Scientist: The target is a type II toxin-antitoxin system RelE/ParE family toxin from Elusimicrobiota bacterium.

Target sequence: MFKVIYYVSPRGENFVRDFILSLPEKVGSKVAEHIKYLSLTGPLAKPRYACYLGDKIFELRVSFAHYEPRVLYFFHARGIVLTHGFLKKTRAVPPEEIERAKRIKDGFQ

Starting nanobody, numbered sequentially along the chain: QVQLVESGGGLVQAGGSLRLSCAASGFTVEDTIMYWYRQAPGKEREWVAAILPDEDSTEYADSVKGRFTISRDNAKNTVYLQMNSLKPEDTAVYYCYVNYGGDYWGQGTQVTVSA

Computed backbone of the complex, before any changes:
């Protein structure tokens, strides 16, 4: 079991929490379920739920009711740090989302 | 082209040791999670060990914990599985695995542990 950490910015912003709350309730609940799955499986998450994106950044994959939520994360100190979430509108994760997660990772701790 | 090539398998007596190697190409082993799996005859493939990009944190299946050690040599882009105190139950084909835009498996290396 891996500890899941929601990144909180220096200004107190919890991007993943805000993302989940921005979604229709059932879609947000699915994202929360997948985060719990990730905490229980850690590195053993099945490929359809987690994928490596490069630069030590991973994506948590959710598909529900025509929505494609994504939550980016990295491993730290035997934990999982969730950086932020977004709705995937294209076939590939936009490079700017990966760069955002990398900036959070590089500044973490 | 992601490619994984295992080596180091063989026949060993119970209580013995072997070191498996997995040479990787097409990606950097340091940057992702690398895994060992094994499959005994008539059994499902099962996870054995993982090494994470986070300061090489490691995880092990309960059945091998304390006996097996996963490691990597980033300069050689190679992952290892040091197997000590081997038991007949460890007899299997051992596979190196990575999820990097898809599932990539090596061809496997046979480990046989005799009584």

Colleague: All structures and outcomes here are computed predictions, not experimental measurements.

Scientist: The first trial makes two substitutions in the nanobody, D31G in CDR1 and D54F in CDR2. What do those aspartates touch, and what happens?

Colleague: Asp31 rests against the target's Lys56 and hydrogen-bonds through its backbone to Tyr52. Asp54 lies against the target's Phe75 and His76 and hydrogen-bonds to the backbone of Ala77 and Arg78. The variant is predicted to bind worse, with no reliable binding geometry. Losing either carboxylate could be responsible.

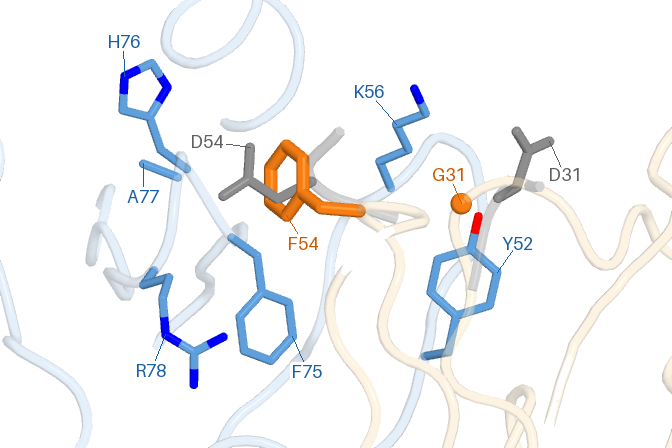
D31G and D54F near target Tyr52, Lys56 and Phe75 to Arg78, with old side chains gray, new ones orange and target residues blue. In every panel, a dashed line is a polar contact in that particular model; a bond that most other predictions lack is treated as absent in the text.

Scientist: What about D54Y with T58Y, both in CDR2?

Colleague: Asp54 has those same contacts, while Thr58 only grazes the target's Arg78. The calculation disfavors the pair and cannot place the binder with confidence. A ring may fit poorly where the short aspartate sits, though Tyr58 could also contribute.

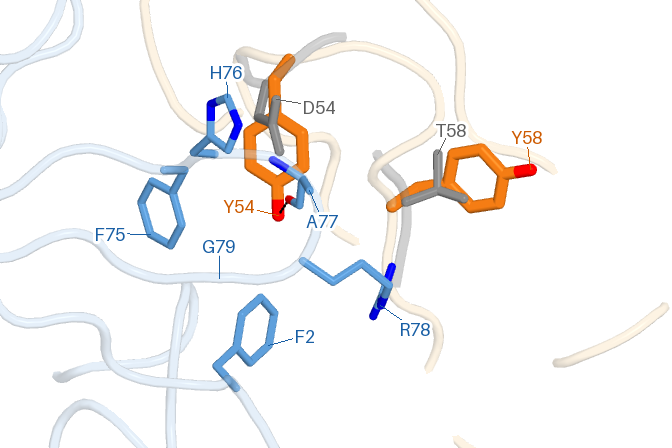
D54Y and T58Y with target Phe2 and Phe75 to Gly79.

Scientist: And Y97T, at the base of CDR3?

Colleague: Tyr97 just brushes the target's Pro47. Threonine brings a predicted loss and an uncertain pose. So faint a contact doesn't explain that, but the ring may help support the nanobody's own loop.

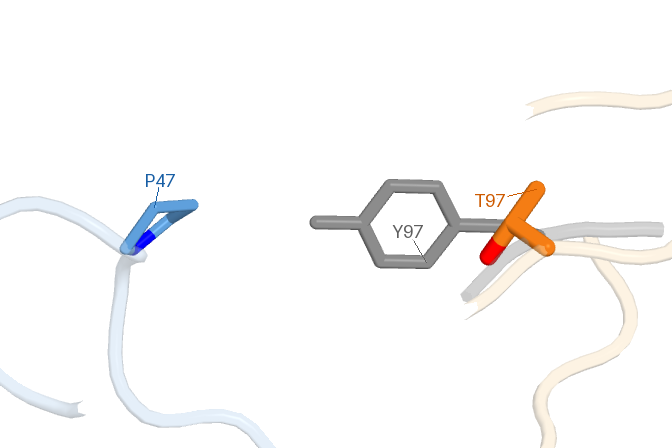
Y97T beside target Pro47.

Scientist: How does E30K in CDR1 fare with P53W in CDR2?

Colleague: Glu30 is at the fringe of the target's Lys56, and Pro53 sits against the target's Phe58. This variant scores below the starting design, without a dependable pose. Lysine could repel Lys56, or tryptophan could crowd the space that proline fills.

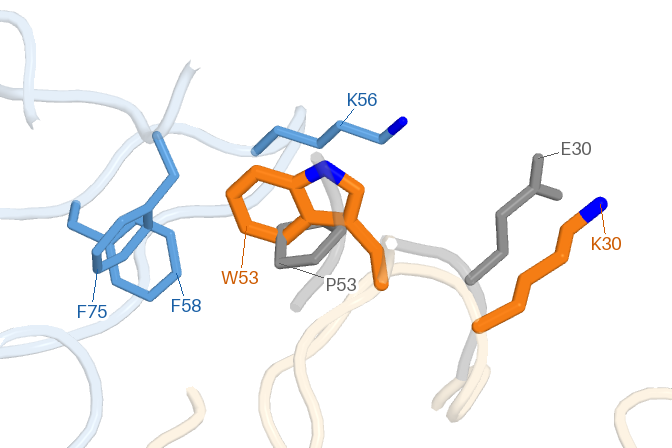
E30K and P53W with target Lys56, Phe58 and Phe75.

Scientist: Suppose we take T32M in CDR1 and G101M in CDR3.

Colleague: Thr32 leans on the target's Tyr52, and Gly101 makes only glancing contact with Cys51 and Tyr52. Predicted affinity decreases, and the binder's placement is unresolved. The added bulk may be hard to accommodate around Tyr52, but neither methionine can be singled out.

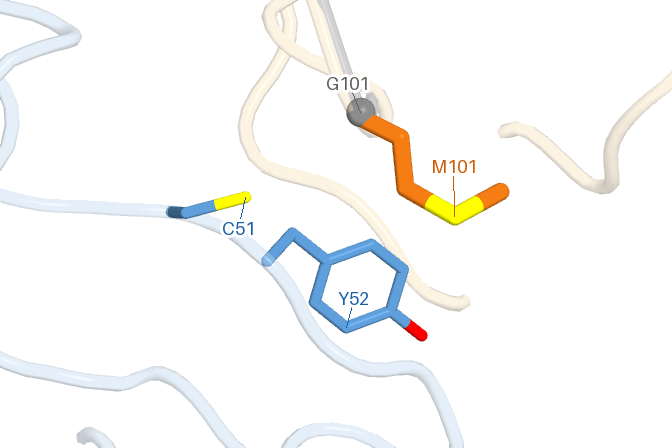
G101M near target Cys51 and Tyr52, with the variant laid onto the earlier design's pose.

Scientist: What does D54H do alone?

Colleague: It replaces the aspartate that meets the target from Phe75 to Arg78. Histidine is predicted to bind worse, and no convincing complex emerges. This trial isolates position 54, suggesting that a small acidic side chain suits it better than a ring.

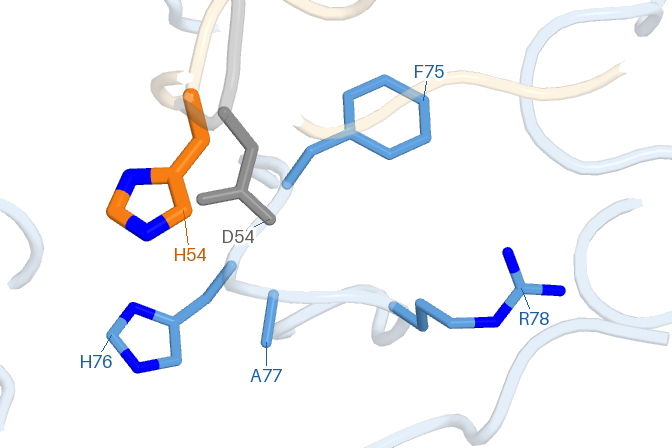
D54H with target Phe75, His76, Ala77 and Arg78.

Scientist: Next is T32P together with P53V.

Colleague: Thr32 contacts the target's Tyr52, and Pro53 its Phe58. The result is a predicted loss, with no trustworthy pose. Proline restricts the backbone, so adding one to CDR1 or removing one from CDR2 could reshape either loop. The starting sequence remains the working design.

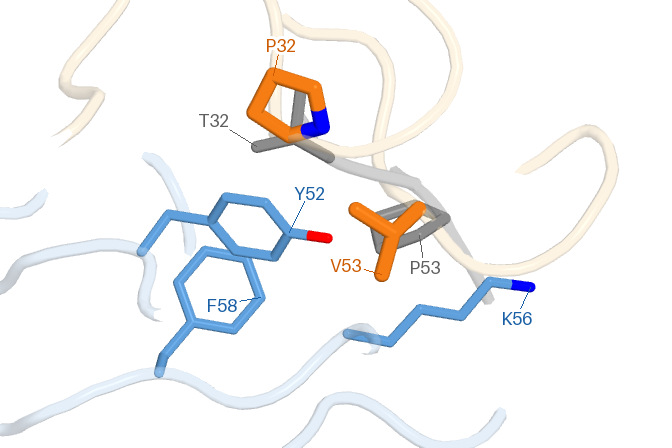
T32P and P53V with target Tyr52, Lys56 and Phe58.

Scientist: What happens with S57I in CDR2?

Colleague: Ser57 hardly reaches the target's Arg78. With isoleucine, predicted affinity increases greatly, and this becomes the working design. Ile57 nestles against the target's Ala77 and Arg78, probably covering nonpolar surface that serine leaves open, since even arginine has a hydrocarbon stem.

The binder's Asp54 also changes partners, giving up its hydrogen bonds to the Ala77 and Arg78 backbone for a salt bridge with the target's Lys56. In CDR3, Asn99 gains contact with the target's Cys51. The benefit may therefore extend beyond the isoleucine itself.

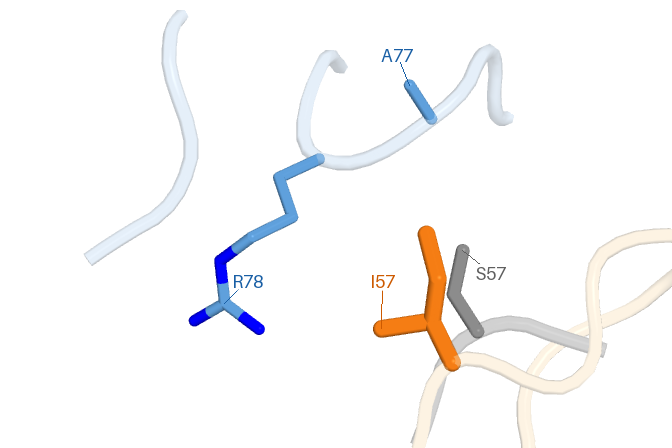
S57I beside target Ala77 and Arg78.

Scientist: With Ile57 in place, how does D103E in CDR3 compare?

Colleague: In the working design, Asp103 only skims the target's Pro47. Glutamate is favored by the calculation and is carried forward. Glu103 lies against Pro47, so the extra methylene probably supplies reach while preserving the charge. The predicted gain comes even though the binder's Asn99 loses its contact with Cys51 and its backbone hydrogen bond with Tyr52, and Tyr100 loses touch with the target's Gly54.

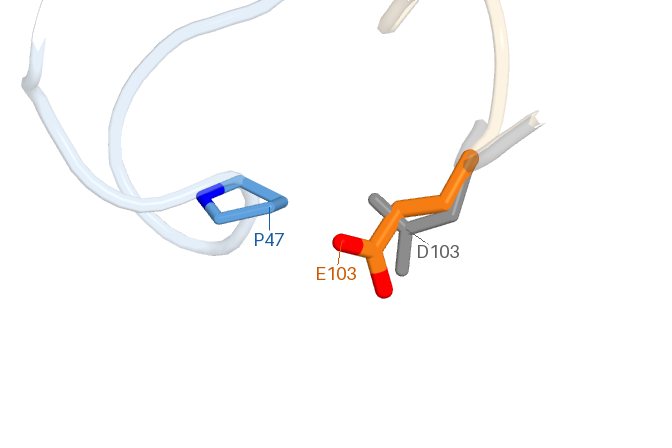
D103E beside target Pro47.

Scientist: Staying in CDR3, what about Y100P and G101R?

Colleague: Tyr100 rests on the target's Tyr52, while Gly101 has little contact with Cys51 and Tyr52. The pair scores far below the working design. Arg101 does reach the target's Cys51 and Leu53, hydrogen-bonding to the Leu53 backbone. However, Pro100 scarcely meets Tyr52, and the binder's Asn99 loses its hydrogen bond to the backbone of the target's Ala50. Proline plausibly costs both aromatic packing and a suitable loop shape, although this trial cannot separate the substitutions.

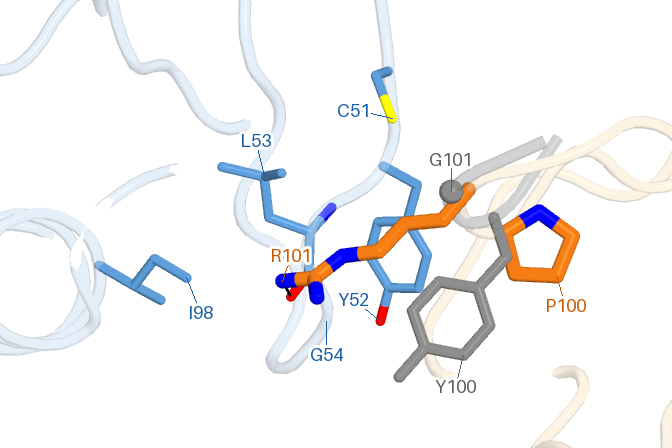
Y100P and G101R with target Cys51 to Gly54 and Ile98.

Scientist: How about D31Y and I33D in CDR1?

Colleague: In the working design, Asp31 forms a salt bridge with the target's Lys56, besides its backbone hydrogen bond to Tyr52. Ile33 sits against the target's Pro43, Phe58 and Phe75. The predicted loss is large, and the pose becomes unreliable. The pair removes a charge partner for Lys56 and puts a carboxylate against a hydrophobic patch, either of which could be costly.

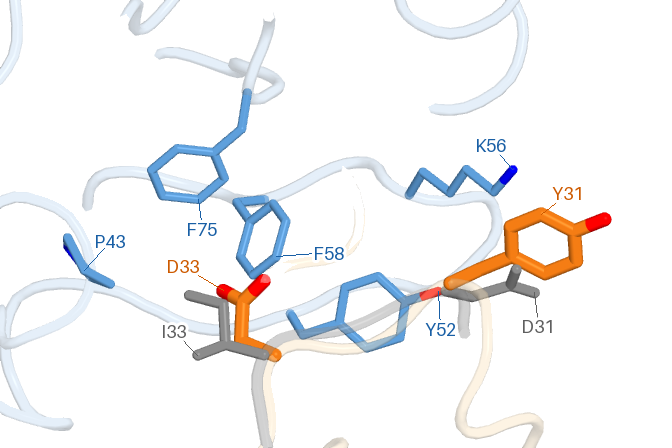
D31Y and I33D with target Pro43, Tyr52, Lys56, Phe58 and Phe75, the variant laid onto the earlier design's pose.

Scientist: And D54E, which keeps the charge?

Colleague: Asp54 now lies against the target's Lys56 in a salt bridge. Glutamate is disfavored by the calculation. It retains both the contact and the salt bridge, so those don't explain the difference. Perhaps a longer, more flexible side chain costs more to hold in place when aspartate already reaches.

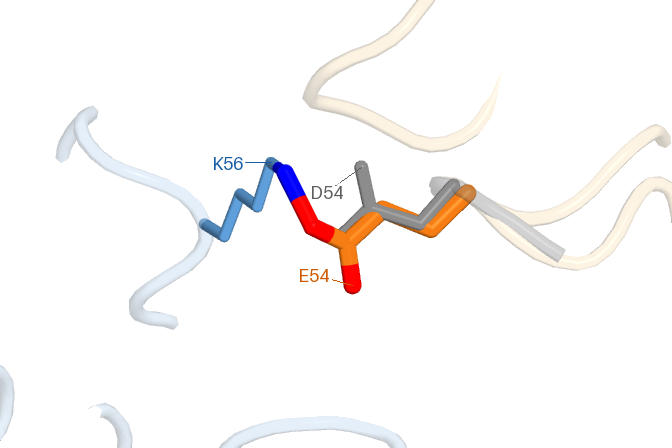
D54E beside target Lys56.

Scientist: What is the effect of D31L by itself?

Colleague: Asp31 has its salt bridge to the target's Lys56 and its backbone bond to Tyr52. Leucine is predicted to bind much worse, leaving the binder without a well-defined position. It is roughly aspartate's shape but cannot pair with lysine, which points to the carboxylate as important. That also fits the variants containing Gly31 and Tyr31.

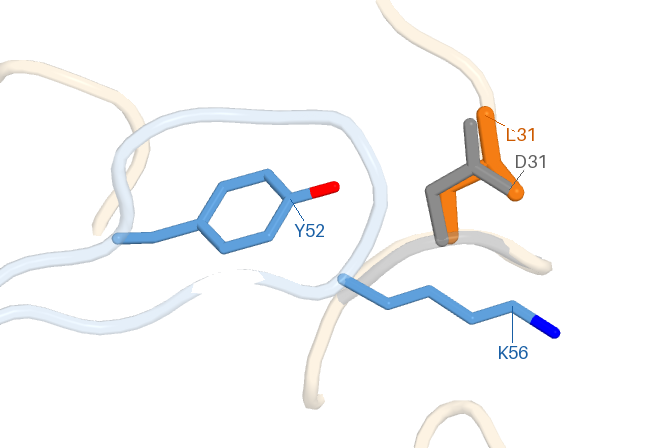
D31L with target Tyr52 and Lys56.

Scientist: What if G101R is paired with G102E?

Colleague: Both CDR3 glycines lightly touch the target's Cys51, and Gly101 also grazes Tyr52. This variant scores above the working design and replaces it. Arg101 lies against the target's Leu53 and hydrogen-bonds to that residue's backbone, while its own backbone bonds to the target's Tyr52 backbone and to Arg61. The binder's Asn99 regains its Cys51 contact and its backbone bond with Tyr52, and Tyr100 reaches Leu53, although Asp31 loses its bond to Tyr52.

CDR3 seems to settle more closely along this target strand. Glu102 has no lasting target contact but might influence loop shape or charge, so the credit belongs to the pair. The result also makes Pro100 the likelier problem in the earlier Arg101 variant.

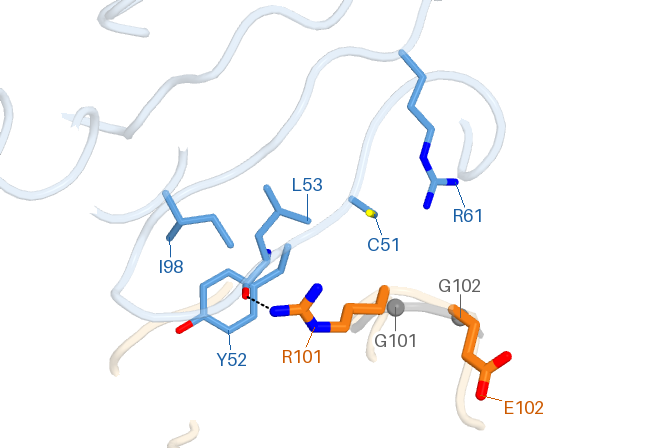
G101R and G102E with target Cys51, Tyr52, Leu53, Arg61 and Ile98.

Scientist: Back in CDR2, how does I57F do?

Colleague: Ile57 covers the target's Ala77 and Arg78. Predicted affinity decreases sharply with phenylalanine, so isoleucine stays. Phe57 keeps the Arg78 contact but loses Ala77, and the return of Asp31's backbone bond to the target's Tyr52 does not compensate. A branched aliphatic side chain apparently fits here better than either a flat ring or a small serine.

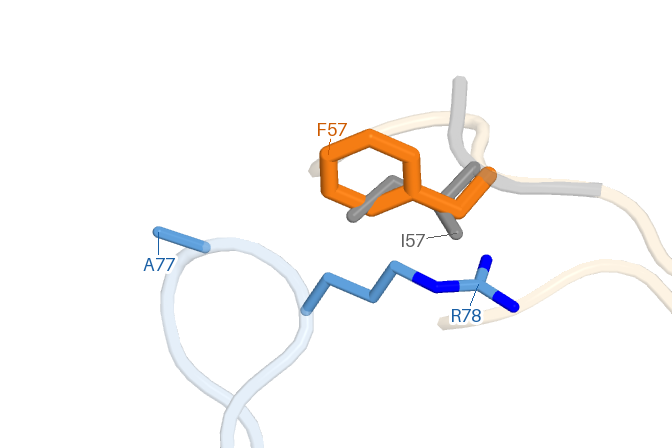
I57F beside target Ala77 and Arg78.

Scientist: And N99D with R101K in CDR3?

Colleague: Asn99 hydrogen-bonds to the backbone of the target's Ala50, touches Cys51 and pairs backbone to backbone with Tyr52. Arg101 engages the target's Tyr52, Leu53 and Arg61. The calculation strongly disfavors the pair and gives no credible pose. Both substitutions look conservative, but aspartate lacks asparagine's side-chain hydrogen-bond donor, and lysine lacks arginine's broad guanidinium group. Either could undermine the bonding to the target's backbone.

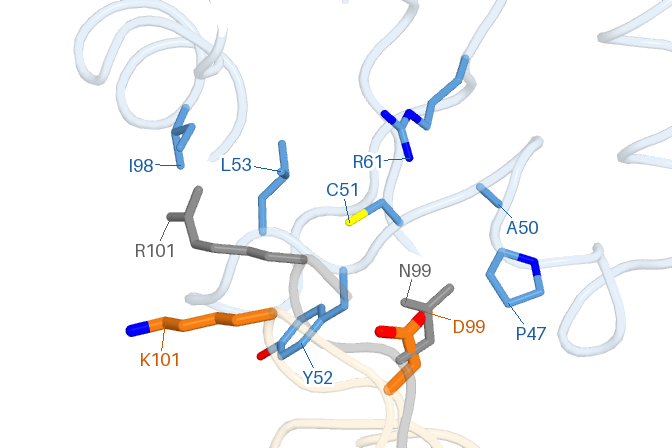
N99D and R101K with target Pro47, Ala50 to Leu53, Arg61 and Ile98.

Scientist: Which design comes out best overall?

Colleague: The one carrying S57I, G101R, G102E and D103E. It is predicted to bind far better than the starting nanobody, and its interface is modelled with confidence.

Final sequence: QVQLVESGGGLVQAGGSLRLSCAASGFTVEDTIMYWYRQAPGKEREWVAAILPDEDITEYADSVKGRFTISRDNAKNTVYLQMNSLKPEDTAVYYCYVNYREEYWGQGTQVTVSA

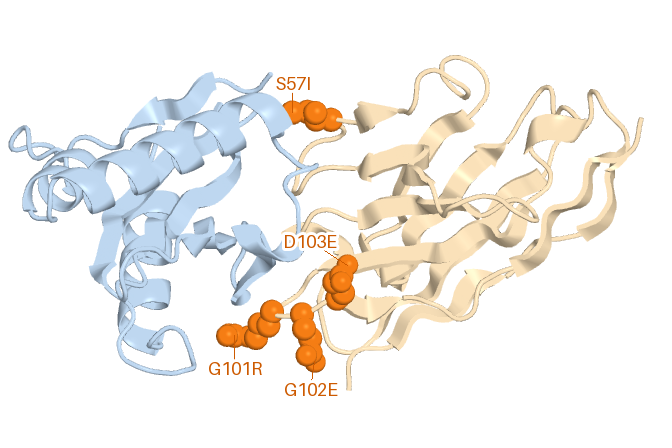
The whole final complex, with the target pale blue, the binder pale orange and side chains that differ from the start as orange spheres.

Scientist: So what does this target want from a binder?

Colleague: The predictions favor hydrophobic cover for the target's Phe2, Pro43, Leu44, Phe58 and Phe75, supplied by the binder's Ile33, Tyr35, Trp47, Leu52 and Pro53, though none of these is tested alone. Beside that patch, they favor a branched nonpolar residue, Ile57, against the target's Ala77 and Arg78, with Glu59 forming a salt bridge to Arg78. Around the target's Lys56, they favor aspartates at binder positions 31 and 54.

Along the target strand from Ala50 to Leu53, the calculation prefers a CDR3 that combines hydrogen bonding and packing: an amide at 99, an aromatic ring at 100, and arginine at 101 accompanied by Glu102. At 103, glutamate's reach suits the target's Pro47.

The predictions argue against replacing Asp31 with a nonpolar residue, enlarging Asp54, putting phenylalanine at 57 or shrinking Tyr97 to threonine. On the weaker evidence of paired substitutions, they also discourage a charge at 33, adding or removing prolines in the contact loops, and swapping Asn99 and Arg101 for their near relatives.